Reshaping a minibinder for ribosomal protein uL22

The target was large ribosomal subunit protein uL22 from Phycisphaerae, or possibly one domain of it: MSYRSTWRFARISPRKARLVTDLIRGKPVDEAQSLLKFSKKRAAVMVGKVLATAVANADVKEADKEDLYVSTCFCDAGPIIKRMQPKDRGKSYAIMKRTCHITVEVDEGAERRQREAREKKRNRRSAKPAAPAAVEAAKA

The starting design was a 78-residue helical minibinder: GYYEEFFLEMMEDMEEIAEELAEEAGAEEQLEPFRQRMEAIKQYFRENGQSEETMEIIFQAFWDIIEQFIDKIDEAER

Predicted complex (target, then binder):
């Protein structure tokens, strides 16, 4: 069972929205909401609202929130809204406003997906460089 | 702690995403400043522990750095 929500014509940078959707993809809903809860940035707030709506759709169908994970999420570039804004008499400028369609889909099976994601990341982590103590230059 | 694992996984995911975004925009030069700022956050985390207040500060800084990074990439692409 999958539950989807889409926010069309969101007035936000597609790159910022994509970063947020990429960050939460594949994560359990509880974990994804915790990530977004700490951010007041517009992209995180908007994606978080789309996620919450998808979870509410699942709740209406009596799905267990603890078993939900973000199965699919993405940001589509929407149409560029072209506006002619008069500036001076007899003169106007074209204004290009980016739009983005934010889609979040949640699905059942969070525990299995989380285990698979942890195994994939563990395979990428080396035991040695996982904790380098070289952070002294970061303060500059 | 729960926040430590959560934070470290998020940092790894974000670094991968940042590399992809910078490569797509042809702005890979922005990755080094981004990584240096992320390392500063990691150092703050190690020095101040895992209190709820400390983690809130860390996540706010994390999201600020990300927004600035994206703005730089957008400028470079244009």
């Amino acid at each position: 069972m999958s539950y989807r929500s889409t926010w069309r014509f969101a007035r936000i940078s597609p790159r910022k929205a994509r970063l947020v959707t990429d960050l939460i993809r594949g994560k359990p809903v509880d974990e994804a909401q915790s990530l977004l809860k700490f951010s007041k940035k517009r992209a995180a707030v908007m994606v978080g609202k789309v996620l919450a709506t998808a979870v509410a759709n699942a709740d209406v169908k009596e799905a267990d929130k603890e078993d939900l994970y973000v199965s699919t999420c993405f940001c589509d570039a929407g149409p560029i809204i072209k506006r002619m804004q008069p500036k001076d008499r007899g003169k106007s400028y074209a204004i290009m406003k980016r739009t983005c369609h934010i889609t979040v889909e949640v699905d059942e099976g969070a525990e299995r997906r989380q285990r698979e994601a942890r195994e994939k990341k563990r395979n990428r982590r080396s035991a040695k460089p996982a904790a380098p103590a070289a952070v002294e230059a970061a303060k500059a | 702690g729960y926040y430590e694992e959560f934070f470290l996984e998020m940092m790894e995911d974000m670094e991968e995403i940042a590399e992809e975004l910078a490569e797509e925009a042809g702005a890979e030069e922005q990755l080094e400043p981004f990584r240096q700022r992320m390392e500063a956050i990691k150092q703050y985390f190690r020095e101040n522990g895992q209190s709820e207040e400390t983690m809130e500060i860390i996540f706010q800084a994390f999201w600020d750095i990300i927004e600035q990074f994206i703005d730089k990439i957008d400028e470079a692409e244009r």

The site centered on a hydrophobic strip made of the target's Leu19, Leu23, Leu35 and Phe38. Its rim was mostly positive, with Arg15, Lys16, Arg18, Lys27 and Lys41 alongside the acidic Asp22 and Glu31. The binder laid its first and third helices across this surface.

All structures and binding effects here came from computation, with nothing measured. Each variant was built on the current lead, the best design up to that point, and every change was to the binder.

The Met10Leu/Ile70Val variant was predicted to leave the binder better able to bind the target. On the first helix, Met10 had touched the target's Leu35, and Leu10 reached Leu23 as well. On the third, the smaller Val70 stayed against target Arg15 and Lys16 but let go of Leu19. A leucine nestled between leucines may explain the gain, though neither change was tested alone. This became the current lead.

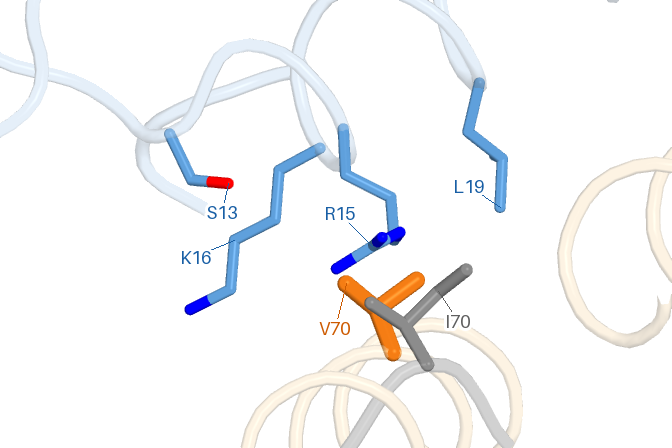
Ile70Val near target Ser13, Arg15, Lys16 and Leu19, with the old side chain gray, the new one orange and target residues blue. Here and below, any dashes link polar atoms that lie close in one sampled model; only those that persist from model to model count as bonds in the text.

Modelling Glu16Trp/Glu24Asp/Asp64Ser gave severely impaired binding. The original acids had formed salt bridges with the target's Arg125, Arg18 and Lys41, respectively. Tryptophan and serine carry no charge, and aspartate has less reach than glutamate, so weaker pairing with the rim was a plausible cause. The variant could not be placed reliably on the target and was dropped.

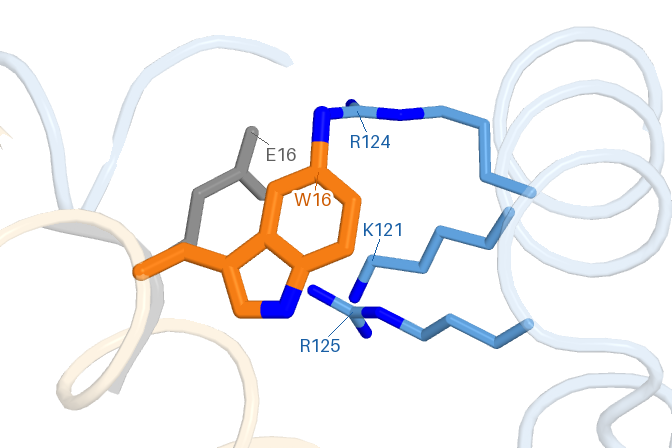
Glu16Trp beside target Lys121, Arg124 and Arg125.

Next came Glu9Gln/Glu24Met, and the result was a far looser predicted binder than the current lead. Glu9 had paired with target Arg118 and Arg122, and Glu24 with Arg18. Neutral replacements cannot make those salt bridges, although no dependable structure emerged to show what they did instead. Neither was kept.

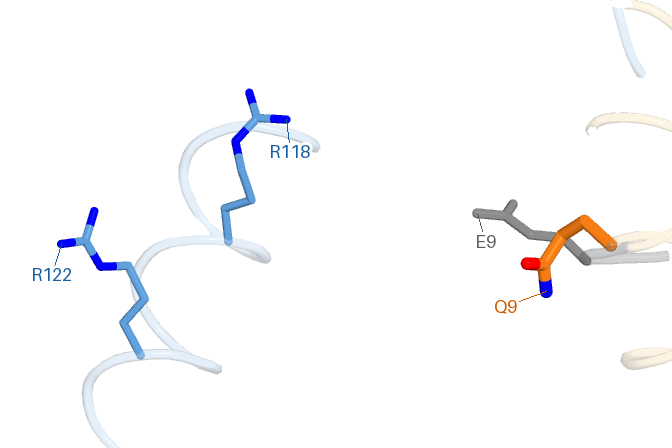
Glu9Gln with target Arg118 and Arg122.

With Glu9Tyr/Leu21Asp, computed binding went down sharply. Position 9 again lost its charge, while Leu21 had rested against the target's Arg15, Arg18 and Leu19. An aspartate might seem suited to arginines, but it is short and costly to bury beside a leucine. That reading was only an inference, since the variant's position on the target was uncertain, and the current lead stayed.

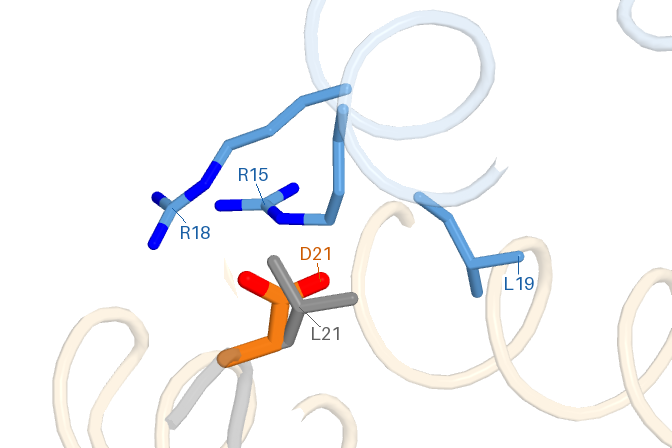
Leu21Asp overlaid on the earlier design's pose, near target Arg15, Arg18 and Leu19.

The Glu9Arg/Asp13Glu/Glu56Asp/Phe62Tyr variant was expected to bind less well. Asp13 had bridged to target Lys27 and Lys121, Glu56 had leaned on Phe38, and Phe62 on Leu23. The new Arg9 put a positive charge where an acid had faced target arginines, and Tyr62 added a hydroxyl near the hydrophobic strip. Either could have hurt, but the modelled complex was too uncertain to say, and the set was discarded.

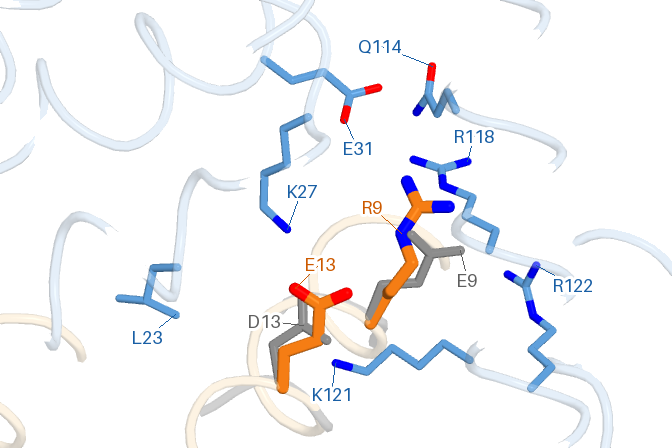
Asp13Glu and Glu9Arg overlaid on the earlier pose, with target residues including Lys27, Arg118, Lys121 and Arg122.

For Phe6Gln/Glu20Arg/Glu52Gln, the prediction was improved binding. Glu20 had paired with the target's Arg18 but also sat near the like charge of Asp22. Arg20 turned that repulsion into a salt bridge with Asp22, an appealing explanation that this variant did not isolate. Gln6 only grazed target Glu31, where Phe6 had covered Lys27 and Glu31, and position 52 made no lasting contact in either form. Elsewhere, the binder's Glu24 lost its bridge to target Arg18. All three changes entered the current lead.

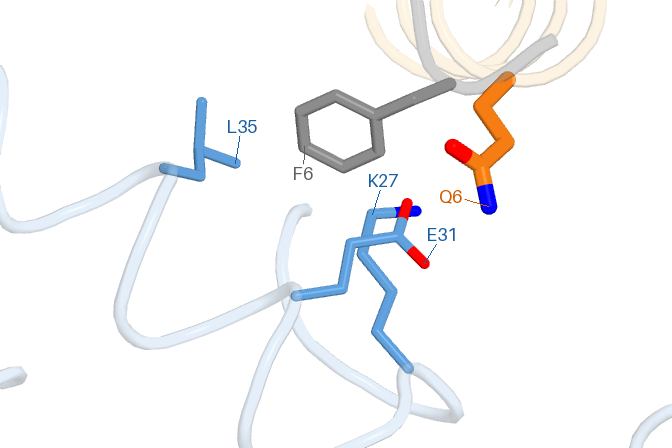
Phe6Gln near target Lys27, Glu31 and Leu35.

When Phe59Trp/Glu67Lys was evaluated, it came out as a much looser predicted binder, with no trustworthy bound structure. Phe59 had lain against target Leu35 and Phe38, and tryptophan may have been too bulky there. Glu67 had paired with target Lys16 and touched Lys41, so a lysine would probably be repelled by both. The current lead was unchanged.

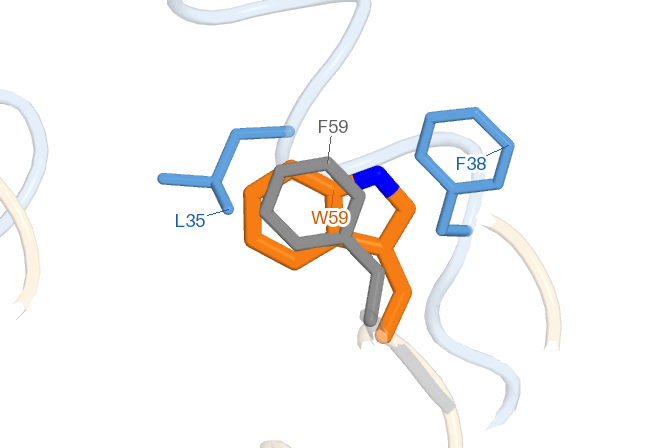
Phe59Trp overlaid on the earlier pose, beside target Leu35 and Phe38.

With Tyr2Leu/Glu9Lys/Glu12Arg/Glu77Leu, predicted binding fell steeply. Of the original residues, only Glu77 had a steady partner in the current lead, the target's Arg15. Besides removing that salt bridge, the set made the binder much less negative, which probably suited the basic site poorly. Its placement was unresolved, and it was set aside.

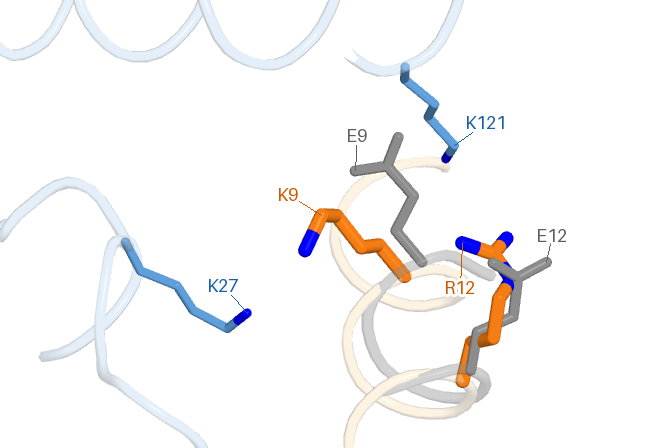
Glu9Lys and Glu12Arg overlaid on the earlier pose, with target Lys27 and Lys121.

The Phe59Ile/Trp63Tyr/Asp71Asn/Ile73Gln variant was computed to be far less able to bind. Trp63 had sat among the target's Val20, Leu23, Leu35, Leu36, Ser39 and Ala44, with a hydrogen bond to the Leu35 backbone. The variant shrank both this residue and its neighbor Phe59, and it neutralized Asp71, the partner of target Lys16. Ile73 had only brushed target Arg15. With no reliable complex to inspect, the loss could not be assigned to any one change, and none was retained.

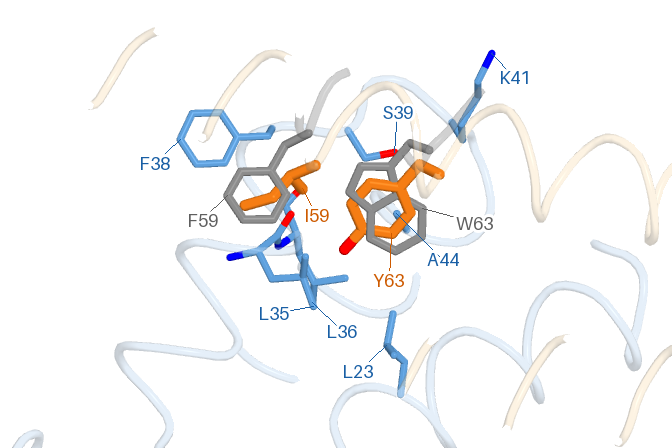
Trp63Tyr and Phe59Ile overlaid on the earlier pose, with target residues including Leu23, Leu35, Phe38 and Ser39.

The model's output for Phe62Asn/Trp63Phe was greatly impaired binding, again without a clear placement. Phe62 had contacted target Leu23 and Leu35. A small polar asparagine there, next to a smaller ring at 63, presumably left too little hydrophobic surface to cover those leucines. The current lead stood.

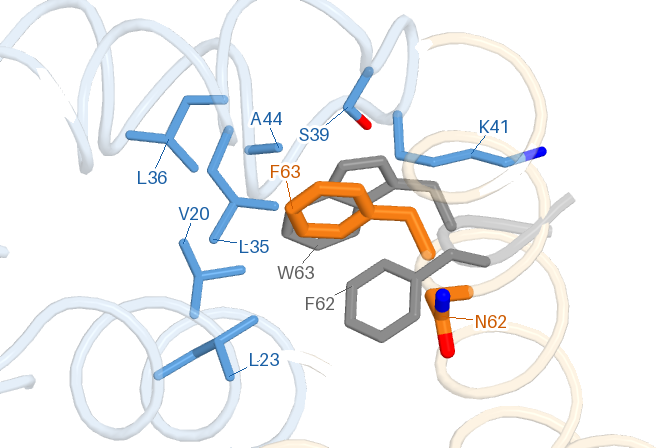
Trp63Phe and Phe62Asn overlaid on the earlier pose, with target residues including Val20, Leu23, Leu35 and Ser39.

Ile17Val/Ala25Asn was evaluated next and gave a far looser binder in the prediction. Ile17 had pressed against target Asp22 and Leu23, while Ala25 had no regular partner. Valine has less reach than isoleucine, and asparagine favors helices less than alanine does, so either packing or the first helix itself may have suffered. No convincing bound structure was available to decide, and the pair was dropped.

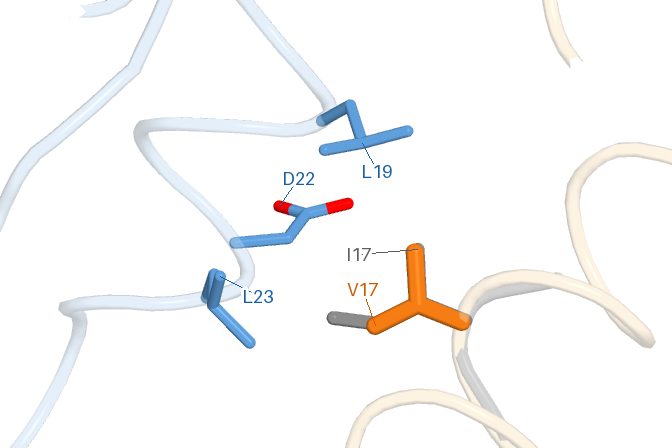
Ile17Val overlaid on the earlier pose, near target Leu19, Asp22 and Leu23.

For Leu10Phe/Phe59Met/Ile73Val/Glu77Asp, modelled binding went down. Phe10 kept the contacts with target Leu23 and Leu35, and Val73 and Asp77 both engaged target Arg15. Met59, however, held on to target Phe38 while losing Leu35. The binder's Phe62 also came away from the target's leucines, and Trp63 lost its hydrogen bond. A looser center seemed to outweigh the return of Glu24's bridge to target Arg18, and the variant was not kept.

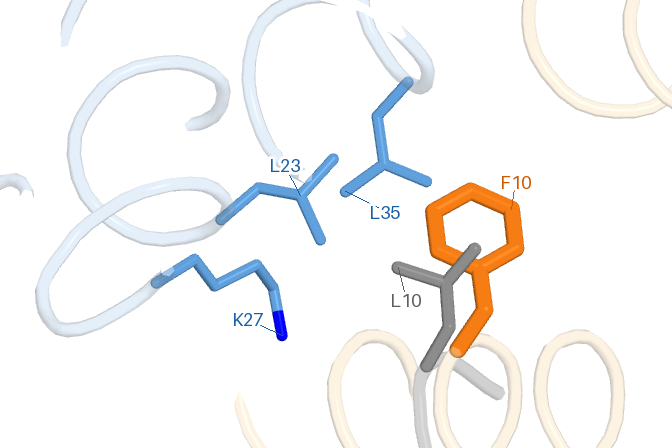
Leu10Phe beside target Leu23, Lys27 and Leu35.

The Glu4Arg/Asn48Glu/Glu56Asp/Trp63Phe variant was predicted to bind less well. Positions 4 and 48 had no stable contact with the target, and Asp56 still touched its Phe38. The most visible difference was at 63, where phenylalanine kept only target Ser39 from tryptophan's broad footprint and could not make the backbone hydrogen bond. That may have contributed in this combination, which was discarded.

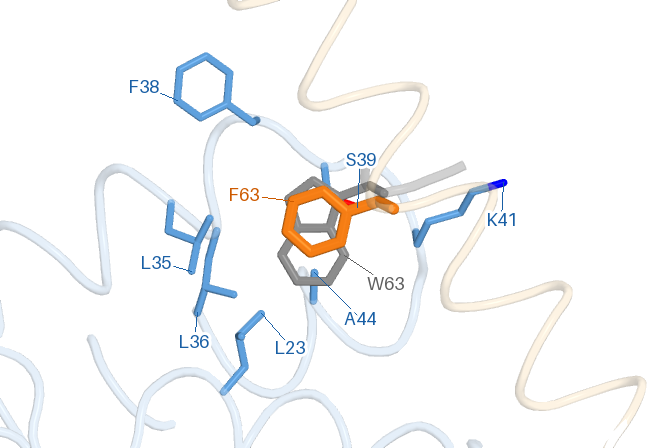
Trp63Phe among target Leu23, Leu35, Leu36, Phe38, Ser39, Lys41 and Ala44.

Modelling Leu21Phe/Trp63Phe gave improved binding. In the current lead, Leu21 had touched only the target's Leu19, whereas Phe21 spread across Arg15, Arg18 and Leu19. An aromatic ring suits such a spot because it can lie against both a leucine and the flat ends of arginines. Phe63 contacted target Leu35 and Ser39, and Glu24 regained target Arg18, although the binder's Arg20 now sat near that same positive charge. Since Trp63Phe had also appeared in two weaker variants, Phe21 was the likelier source of the gain, but it was never tested alone. Both changes were carried forward.

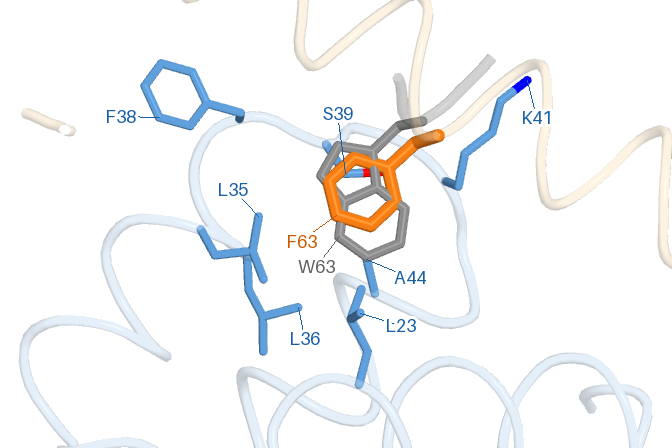
Trp63Phe with surrounding target residues, including Leu23, Leu35, Phe38 and Ser39.

Then came Phe7Met/Asp13Glu/Gln60Ala/Ala61Arg, a tighter predicted binder than the current lead. Glu13 preserved the salt bridge to target Lys27 with a longer side chain. Gln60 had skimmed target Phe38 and Lys40, Ala60 skimmed only Phe38, and positions 7 and 61 had no steady partners. The binder shifted, bringing Ile17 onto target Leu19 and Phe63 onto target Leu23, as Met14 and Phe62 gave up those respective contacts. These exchanges did not clearly explain the gain. The variant became the current lead.

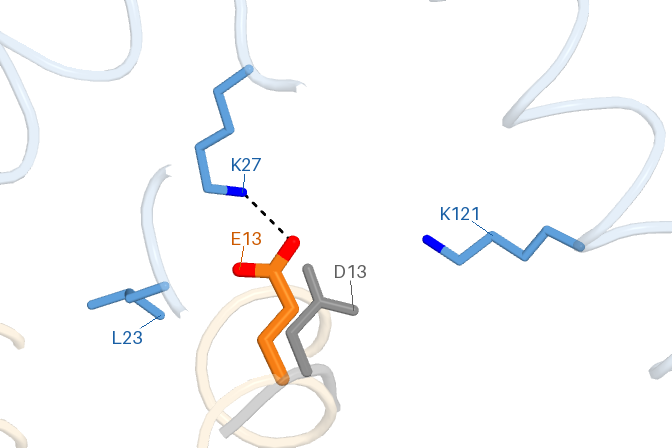
Asp13Glu near target Leu23, Lys27 and Lys121.

With Glu9Phe/Leu10Ile/Glu67Trp/Ile73Met, computed binding dropped a long way. Trp67 reached target Lys16 and Ala43 in addition to Lys41, and Met73 stayed on target Arg15. But Phe9 gave up a salt bridge to target Lys121, and Ile10 lost target Leu23. As the binder moved, Phe59 left target Leu35, and Phe63 left both Leu23 and Leu35. Extra contact at the rim apparently could not repay losses at the center, so the current lead remained.

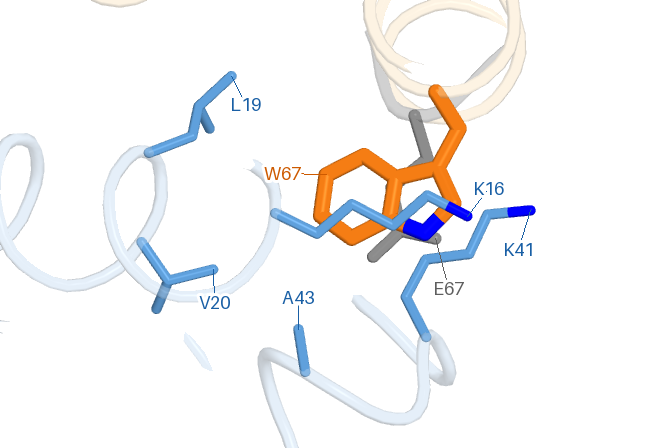
Glu67Trp near target Lys16, Leu19, Val20, Lys41 and Ala43.

The Glu56Asp/Glu77Asp variant was expected to leave the binder less able to bind. Both changes kept the charge and shortened the side chain. Asp77 still paired with target Arg15, but Asp56 no longer reached target Phe38, and the binder shifted so that Phe59 and Phe63 lost target Leu35. A new hydrogen bond from its Asp74 to target Ser13 did not appear to compensate. Length evidently mattered for at least one of these acids, and neither change was adopted.

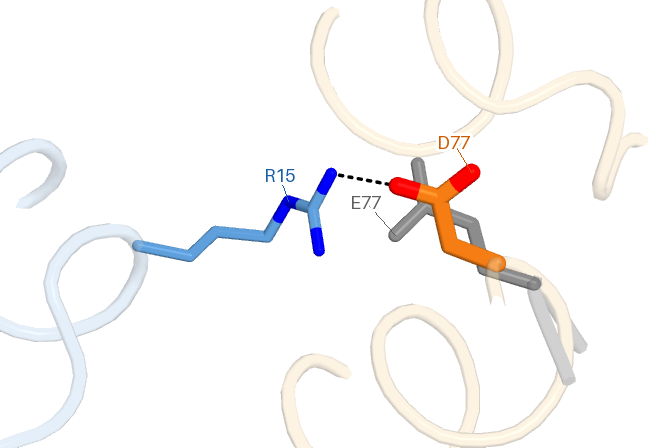
Glu77Asp beside target Arg15.

The best design overall was the one that added Phe7Met/Asp13Glu/Gln60Ala/Ala61Arg to the earlier Met10Leu/Ile70Val, Phe6Gln/Glu20Arg/Glu52Gln and Leu21Phe/Trp63Phe. It was predicted to bind far better than the starting design, through a confidently modelled interface.

Its sequence was: GYYEEQMLELMEEMEEIAERFAEEAGAEEQLEPFRQRMEAIKQYFRENGQSQETMEIIFARFFDIIEQFVDKIDEAER

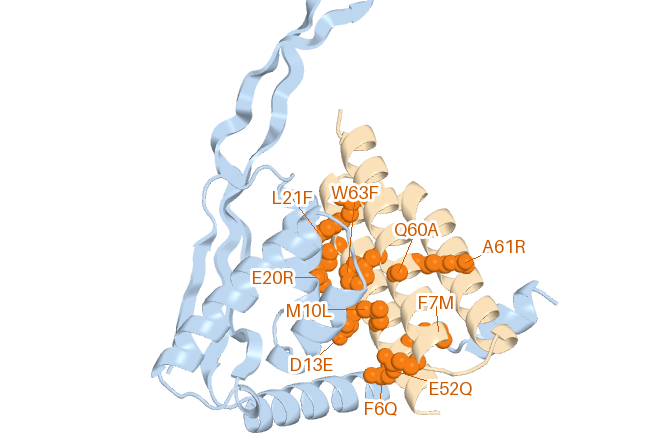
The final complex, with the target pale blue, the binder pale orange and side chains that differ from the start as orange spheres.

The predictions favored a binder that kept the target's hydrophobic strip covered. On the first helix, Leu10, Met14 and Ile17 supplied aliphatic side chains for the target's leucines, and Phe21 set a ring against target Arg15, Arg18 and Leu19. On the third, Phe59 and Phe63 offered aromatic surface to target Leu35 and Phe38, Ile66 met Leu19, and Val70 and Ile73 lay along Arg15.

Around that core, they favored charges matched to their neighbors. The binder's Glu9 paired with target Lys121, Glu13 with Lys27, Glu24 with Arg18, Asp64 with Lys41, Asp71 with Lys16, and Asp74 and Glu77 with Arg15. Position 20 took an arginine, facing the target's Asp22.

Because changes always came in groups, the warnings apply to combinations. The predictions disfavored sets that removed or reversed the acids facing the basic rim, put small polar residues at binder positions 21 or 62, replaced Phe59 or Ile17, or shortened Glu56 and Glu77. They also disfavored gaining contacts at the edge at the price of lifting the binder's aromatic rings off the target's Leu23 and Leu35.